A tryptophan on a target loop marks this site, alongside a nearby arginine and a patch of leucine, isoleucine and phenylalanine side chains. The target is an FAD-using blue-light sensor from Chromatiaceae, possibly a single domain of it, and the binder was an 81-residue minibinder that met it with two helices.

Target sequence: MFITRLIYCSELSGVDKDAITNILQVSRQKNAKAGITGMLLFNGVYFLQCLEGSRDAVNETYHRIVHDNRHSRPVLLTCEELSQRDFTDWDMAYVPWTAEIRSIVRCFSVDDEFDPYKLGAQSAIGLFRALRDRLPDNEFWSKPLQTA

Starting binder: NKFKRIIPKLYDEFTAHLKKLPKDERKKAWEAYMDLLVDFIAKINKGDIDEFTPDDLKEFIEKISKKFGIPESDLYAAANQ

Predicted structure:
Amino acid sequence: MFITRLIYCSELSGVDKDAITNILQVSRQKNAKAGITGMLLFNGVYFLQCLEGSRDAVNETYHRIVHDNRHSRPVLLTCEELSQRDFTDWDMAYVPWTAEIRSIVRCFSVDDEFDPYKLGAQSAIGLFRALRDRLPDNEFWSKPLQTA
Amino acid sequence: NKFKRIIPKLYDEFTAHLKKLPKDERKKAWEAYMDLLVDFIAKINKGDIDEFTPDDLKEFIEKISKKFGIPESDLYAAANQ
């Protein structure tokens, strides 16, 4: 048994607002039911997301993302098999784009501006692990997974 | 390009405002910002998202300022970094 981890980045598309709200809410509901955990980061232009779960669930979710006109130019940064999850505390954590989070992101960026398309696979993994260790309890729609 | 350089800086300024709000108001405020952002993208995306005018940017900044009470000078300062 193994966990599939997939990291991708994309750009916000100029679709209607219902599409944006639906992406965030529907992704959380479907990920929770499919046993997917991970993190979603958005800086006003770029999405960067990590998905962990079964091979089938992660691949099905990524295929929906690729066909979703609300994402522009999706690029797979890495897909690999793990013996265990790295991200177990939330169903899908939305990372709040705060000054603290931006300072963490800078540690993994070669430029002053965040550009996930320039992120190497190991840097992306490192970034999500750093965010996991620093992510504040509960923002407006992120929920810790119950350990009991 | 200009969109990818400027919009994250405006988003930085907005998220600083968002943190000042009570936690229970942040989701609505974020959704309102996303509405403005999607409208802006749709307006300029009649051709190429990478091309927008100073008037397009001015209109977007005015809408943010009016909606959230963020001074236009702060938003222009963020955009010009």

Every structure and outcome here came from computation, and none was confirmed by experiment. Each step made one or more swaps in the binder and was compared with the running best.

## Step 1: K23S

K23, on the binder's second helix, had no steady contact with the target. The K23S variant showed reduced predicted binding. It could not be placed reliably, and the starting contacts did not explain why.

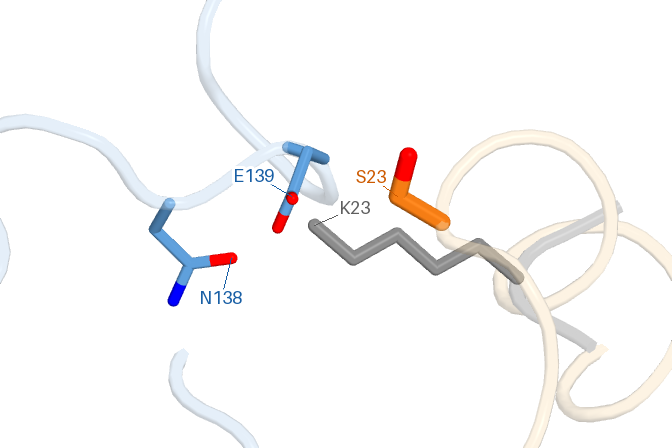
K23S near target N138 and E139, with the old side chain gray, the new one orange and target residues blue. Throughout, dashed lines are the polar contacts of just the one model drawn; only those that persist from model to model count as bonds in the text.

## Step 2: K4L+R5L+P8A+D12E

On the first helix, K4 formed a salt bridge with target E11 and lay against Y46, close to the like-charged R73. R5 grazed target E113, P8 rested on V45, and D12 hydrogen-bonded to W97 and paired with R102. With these swaps, predicted binding weakened sharply. No dependable pose emerged. Disrupted charge pairs were a plausible cause, but no swap could be singled out.

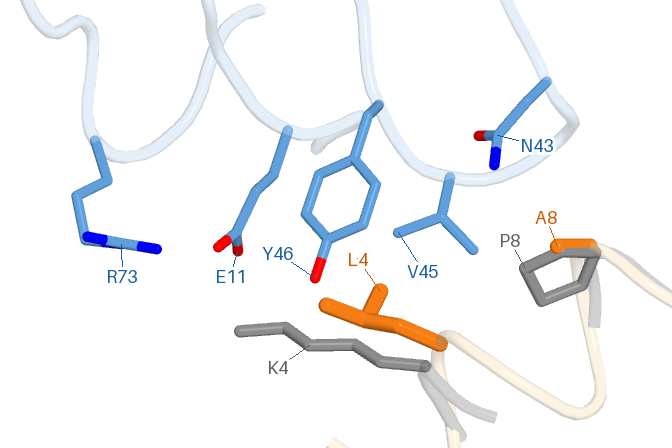
K4L and P8A, overlaid on the earlier pose, near target E11, N43, V45, Y46 and R73.

## Step 3: W30H

W30, on the second helix, lay against target L24, F140 and W141. W30H was evaluated, and the predicted effect on binding was unfavorable. Its placement was uncertain. Histidine, smaller and more polar, probably covered this greasy surface less well.

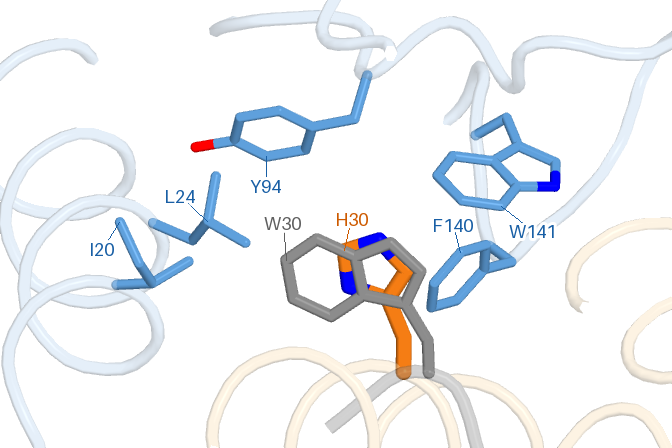
W30H near target I20, L24, Y94, F140 and W141.

## Step 4: I41Y

I41, late in the second helix, touched target L12 and G14. Predicted binding after I41Y was worse than that of the running best. The model settled on no clear arrangement, perhaps because tyrosine was too bulky so near the target's loop.

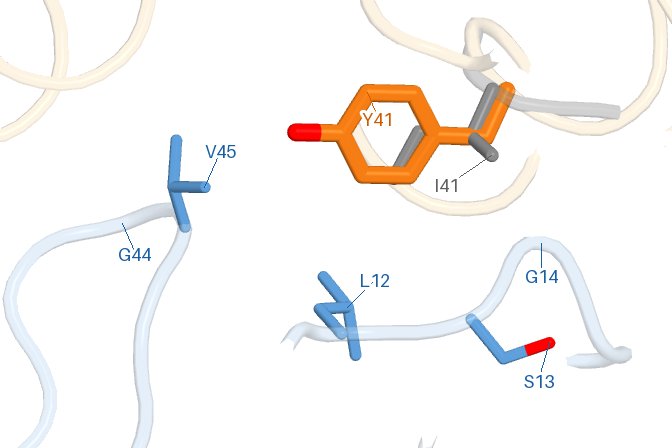
I41Y, overlaid on the earlier pose, near target L12, S13, G14, G44 and V45.

## Step 5: I7T+D12E+L18F+R26G

I7 leaned on target V45, D12 held W97 and R102, and L18 and R26 both touched F140, with R26 also pairing with E139. The variant's modelled interaction lost a great deal of strength, and its pose was unresolved. Glycine may have loosened the second helix. D12E had now appeared in two steep declines, though never alone.

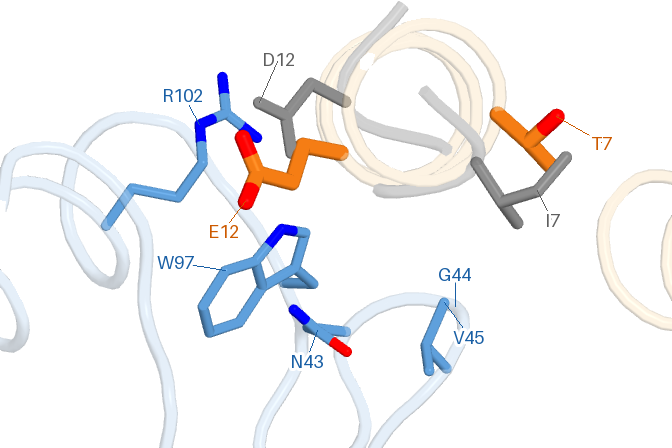
D12E and I7T, overlaid on the earlier pose, near target N43, G44, V45, W97 and R102.

## Step 6: A16D+V38L

A16, on the first helix, made no lasting contact, while V38, on the second, touched target D16, K17 and I20. The A16D+V38L variant showed greatly improved predicted binding and became the running best.

The new aspartate formed a salt bridge with target R102, and L38 reached L12 while keeping K17 and I20. Binder K23 also met target E139, and W30 left F140. An added charge pair and a longer hydrophobic side chain could both have helped.

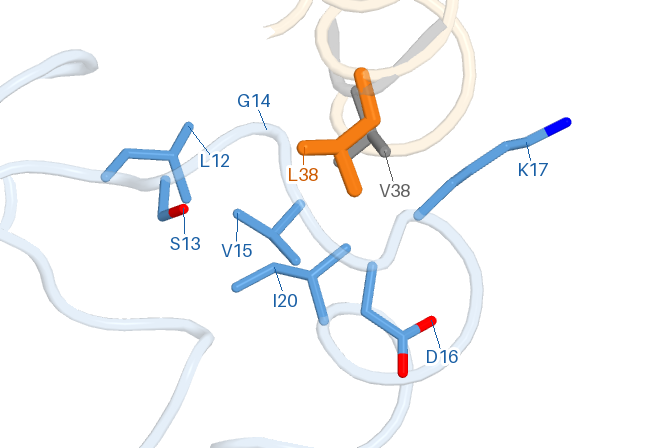
V38L near target L12, S13, G14, V15, D16, K17 and I20.

## Step 7: F3T+I7H+K27L+D39Y

F3 and I7 sat on target V45, K27 touched F140, and D39 formed a salt bridge with K17. With these swaps, expected binding fell steeply, and no trustworthy pose was found. Polar groups against valine and a missing charge pair may have shared the blame.

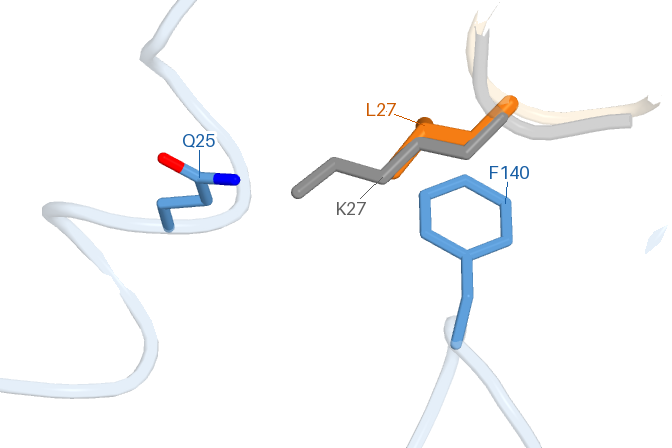
K27L, overlaid on the earlier pose, near target Q25 and F140.

## Step 8: Y11I+K19R+L37V+L38Q

Y11, midway along the first helix, nestled against target F42, N43, G44 and W97, while K19 brushed T98. L37 and L38 touched target L12, and L38 also met K17 and I20. The prediction for binding was strongly unfavorable, with no reliable placement. Together, the swaps probably stripped too much hydrophobic packing from the interface.

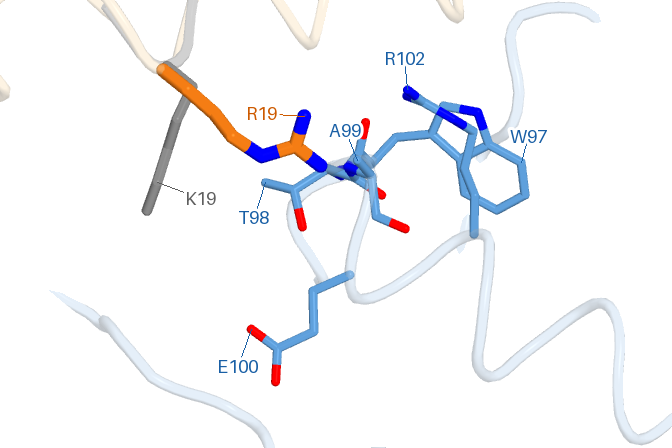
K19R, overlaid on the earlier pose, near target W97, T98, A99, E100 and R102.

## Step 9: Y11F

This swap removed only the hydroxyl from the ring lying against target F42, N43, G44 and W97. Predicted binding after Y11F was worse than that of the running best. Phenylalanine kept the same neighbors, so the contacts left the loss unexplained.

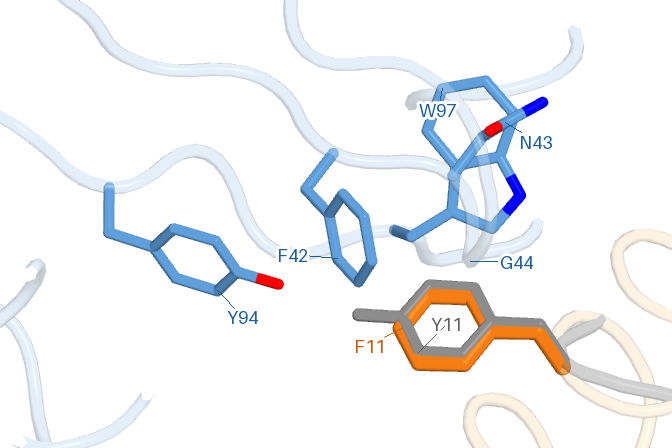
Y11F near target F42, N43, G44, Y94 and W97.

## Step 10: M34K

M34, in the middle of the second helix, rested on target I20 and F42. The modelled interaction of M34K was far weaker than the running best's, and its pose was uncertain. Lysine likely brought a charge into a hydrophobic spot with nothing to offset it.

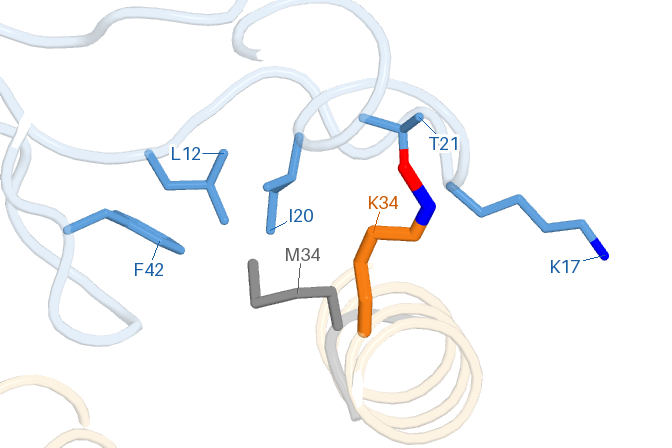
M34K near target L12, K17, I20, T21 and F42.

## Step 11: T15L

T15, on the first helix, lay against target W97 and hydrogen-bonded to its backbone and to R102. The T15L variant showed sharply reduced predicted binding and could not be positioned with confidence. Leucine has no hydroxyl for those bonds and may also have crowded the tryptophan.

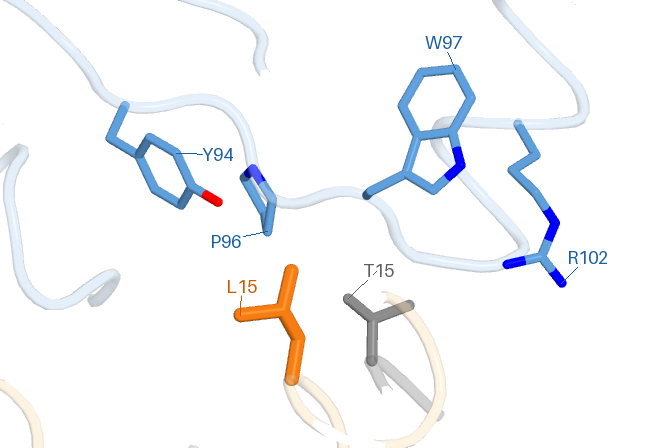
T15L near target Y94, P96, W97 and R102.

## Step 12: D16A+K27E

Binder D16 paired with target R102, and K27, on the second helix, touched F140. With D16A+K27E, predicted binding weakened.

E27 found a salt bridge with target R28, but A16 had no partner. Among other shifts, binder T15 lost its bond to R102 and M34 left I20. Letting go of R102 seemed to outweigh the new pairing.

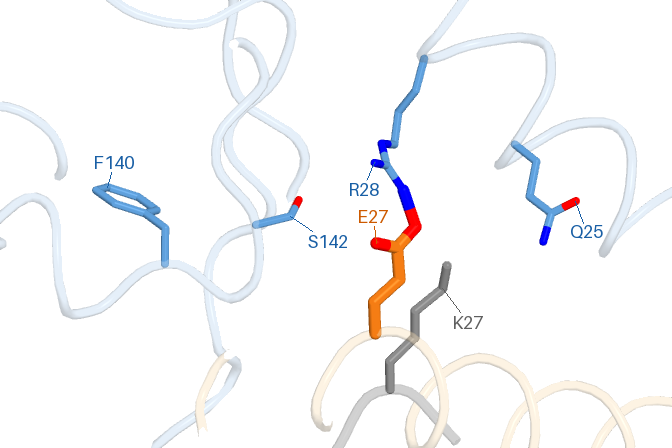
K27E near target Q25, R28, F140 and S142.

## Step 13: F3L+Y11F+K23E+N45K

F3 touched target V45, Y11 sat between F42 and W97, K23 now paired with E139, and N45, in a binder loop, had no steady partner. The predicted effect on binding was unfavorable.

L3 only skimmed V45, F11 kept its neighbors, and neither E23 nor K45 held a contact. Reversing the charge opposite E139 may have hurt, though Y11F had already cost something alone.

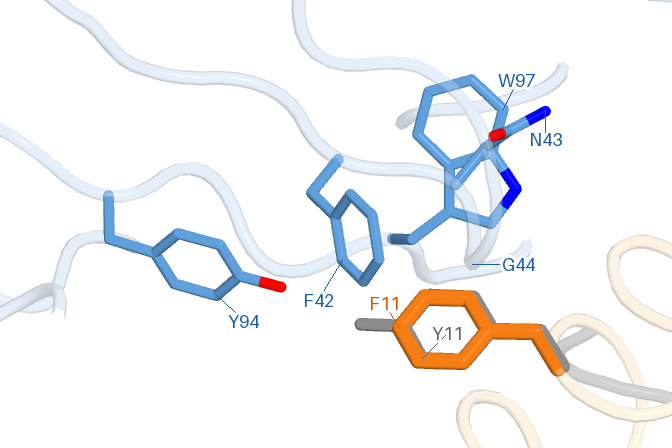
Y11F near target F42, N43, G44, Y94 and W97.

## Step 14: K27E

Here the lysine touching target F140 was replaced while binder D16 stayed. Predicted binding after K27E was better than that of the running best, and the swap was carried forward.

E27 paired with target R28 and lay against L24, while binder E31 gained hydrogen bonds to the backbone of N22 and I23. An acid evidently suited the neighboring arginine. The comparison also pointed to D16A as the source of the loss in step 12.

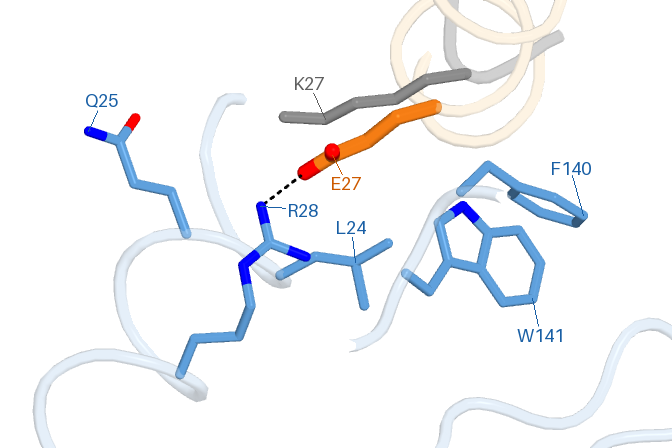
K27E near target L24, Q25, R28, F140 and W141.

## Step 15: Y11F+N45K

Y11 still contacted target F42, N43, G44 and W97, and binder N45 remained unengaged. The variant's modelled interaction lost much of the running best's strength.

F11 preserved its contacts and K45 hydrogen-bonded to target S13, but binder E31 lost its bond to N22 and I41 slipped off G14. The new bond apparently did not make up for a poorer fit along the second helix.

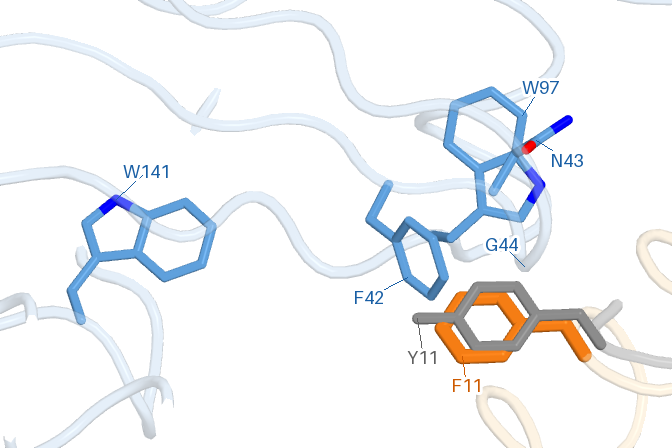
Y11F near target F42, N43, G44, W97 and W141.

## Step 16: Y11F

The same tyrosine, beside target F42 and W97, was now swapped alone in the design carrying E27. The Y11F variant showed reduced predicted binding.

The ring's contacts were unchanged, though binder R26 lost its salt bridge with target E139 and E31 picked up L24. The hydroxyl's role remained unclear. This decline was smaller than in step 15, suggesting that N45K had added to that one.

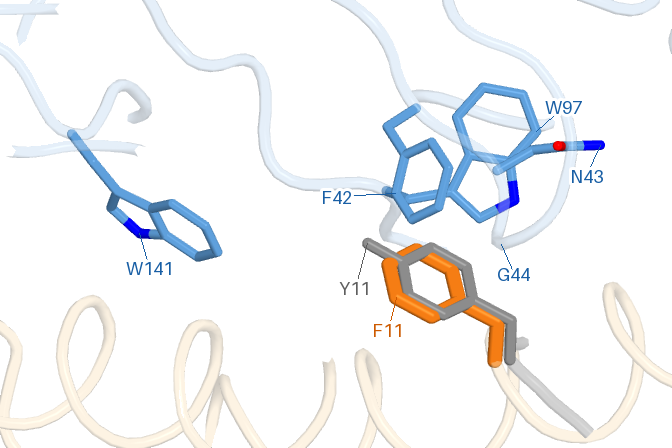
Y11F near target F42, N43, G44, W97 and W141.

## Step 17: P8I+T15S+R26Q+E31S

P8 rested on target V45, T15 bonded to W97 and R102, R26 paired with E139 and touched F140, and E31 bonded to the backbone of N22 and I23. With these swaps, predicted binding improved, making this the running best.

I8 covered target N43 as well as V45, and S15 kept the W97 backbone bond but not the one to R102. Q26 hydrogen-bonded to target W141, and S31 to the backbone of T21. Binder R5 gained a salt bridge with E113, while F3 left V45. Replacing proline may have steadied the first helix, but no swap could be credited individually.

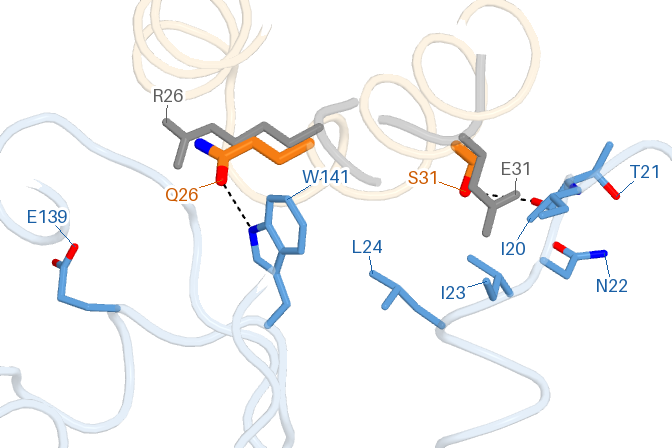
E31S and R26Q near target I20, T21, N22, I23, L24, E139 and W141.

## The resulting design

The overall best carried P8I, T15S, A16D, R26Q, K27E, E31S and V38L. It was predicted to bind far better than the start, with a confidently modelled interface.

Final binder: NKFKRIIIKLYDEFSDHLKKLPKDEQEKAWSAYMDLLLDFIAKINKGDIDEFTPDDLKEFIEKISKKFGIPESDLYAAANQ

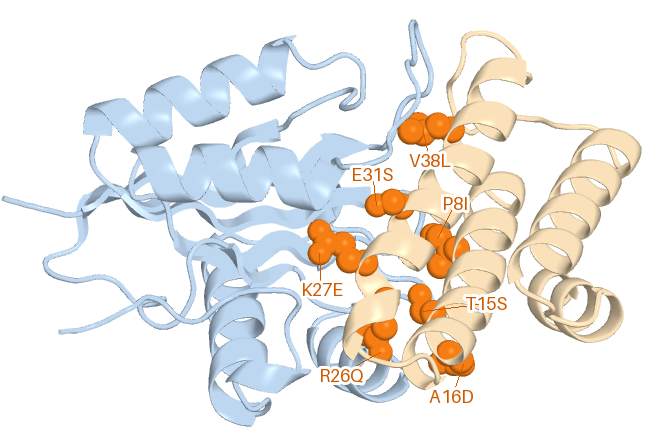
The final complex, with the target pale blue, the binder pale orange and side chains that differ from the start as orange spheres.

## What this target wants

Around target W97, the predictions favored tyrosine at binder position 11 and a small hydroxyl-bearing residue at 15. They also favored acids opposite the target's arginines: aspartates at 12 and 16 for R102, and glutamate at 27 for R28.

The hydrophobic surface of target L12, I20, L24, F42 and W141 was best met by binder W30, M34, L37, L38 and I41, and target V45 by isoleucines at 7 and 8. Binder K4, R5 and D39 added salt bridges, and Q26 and S31 hydrogen bonds, though none was tested alone.

The predictions argued against phenylalanine at binder position 11, leucine at 15, serine at 23, histidine at 30, lysine at 34 and tyrosine at 41, and against giving up the aspartate at 16.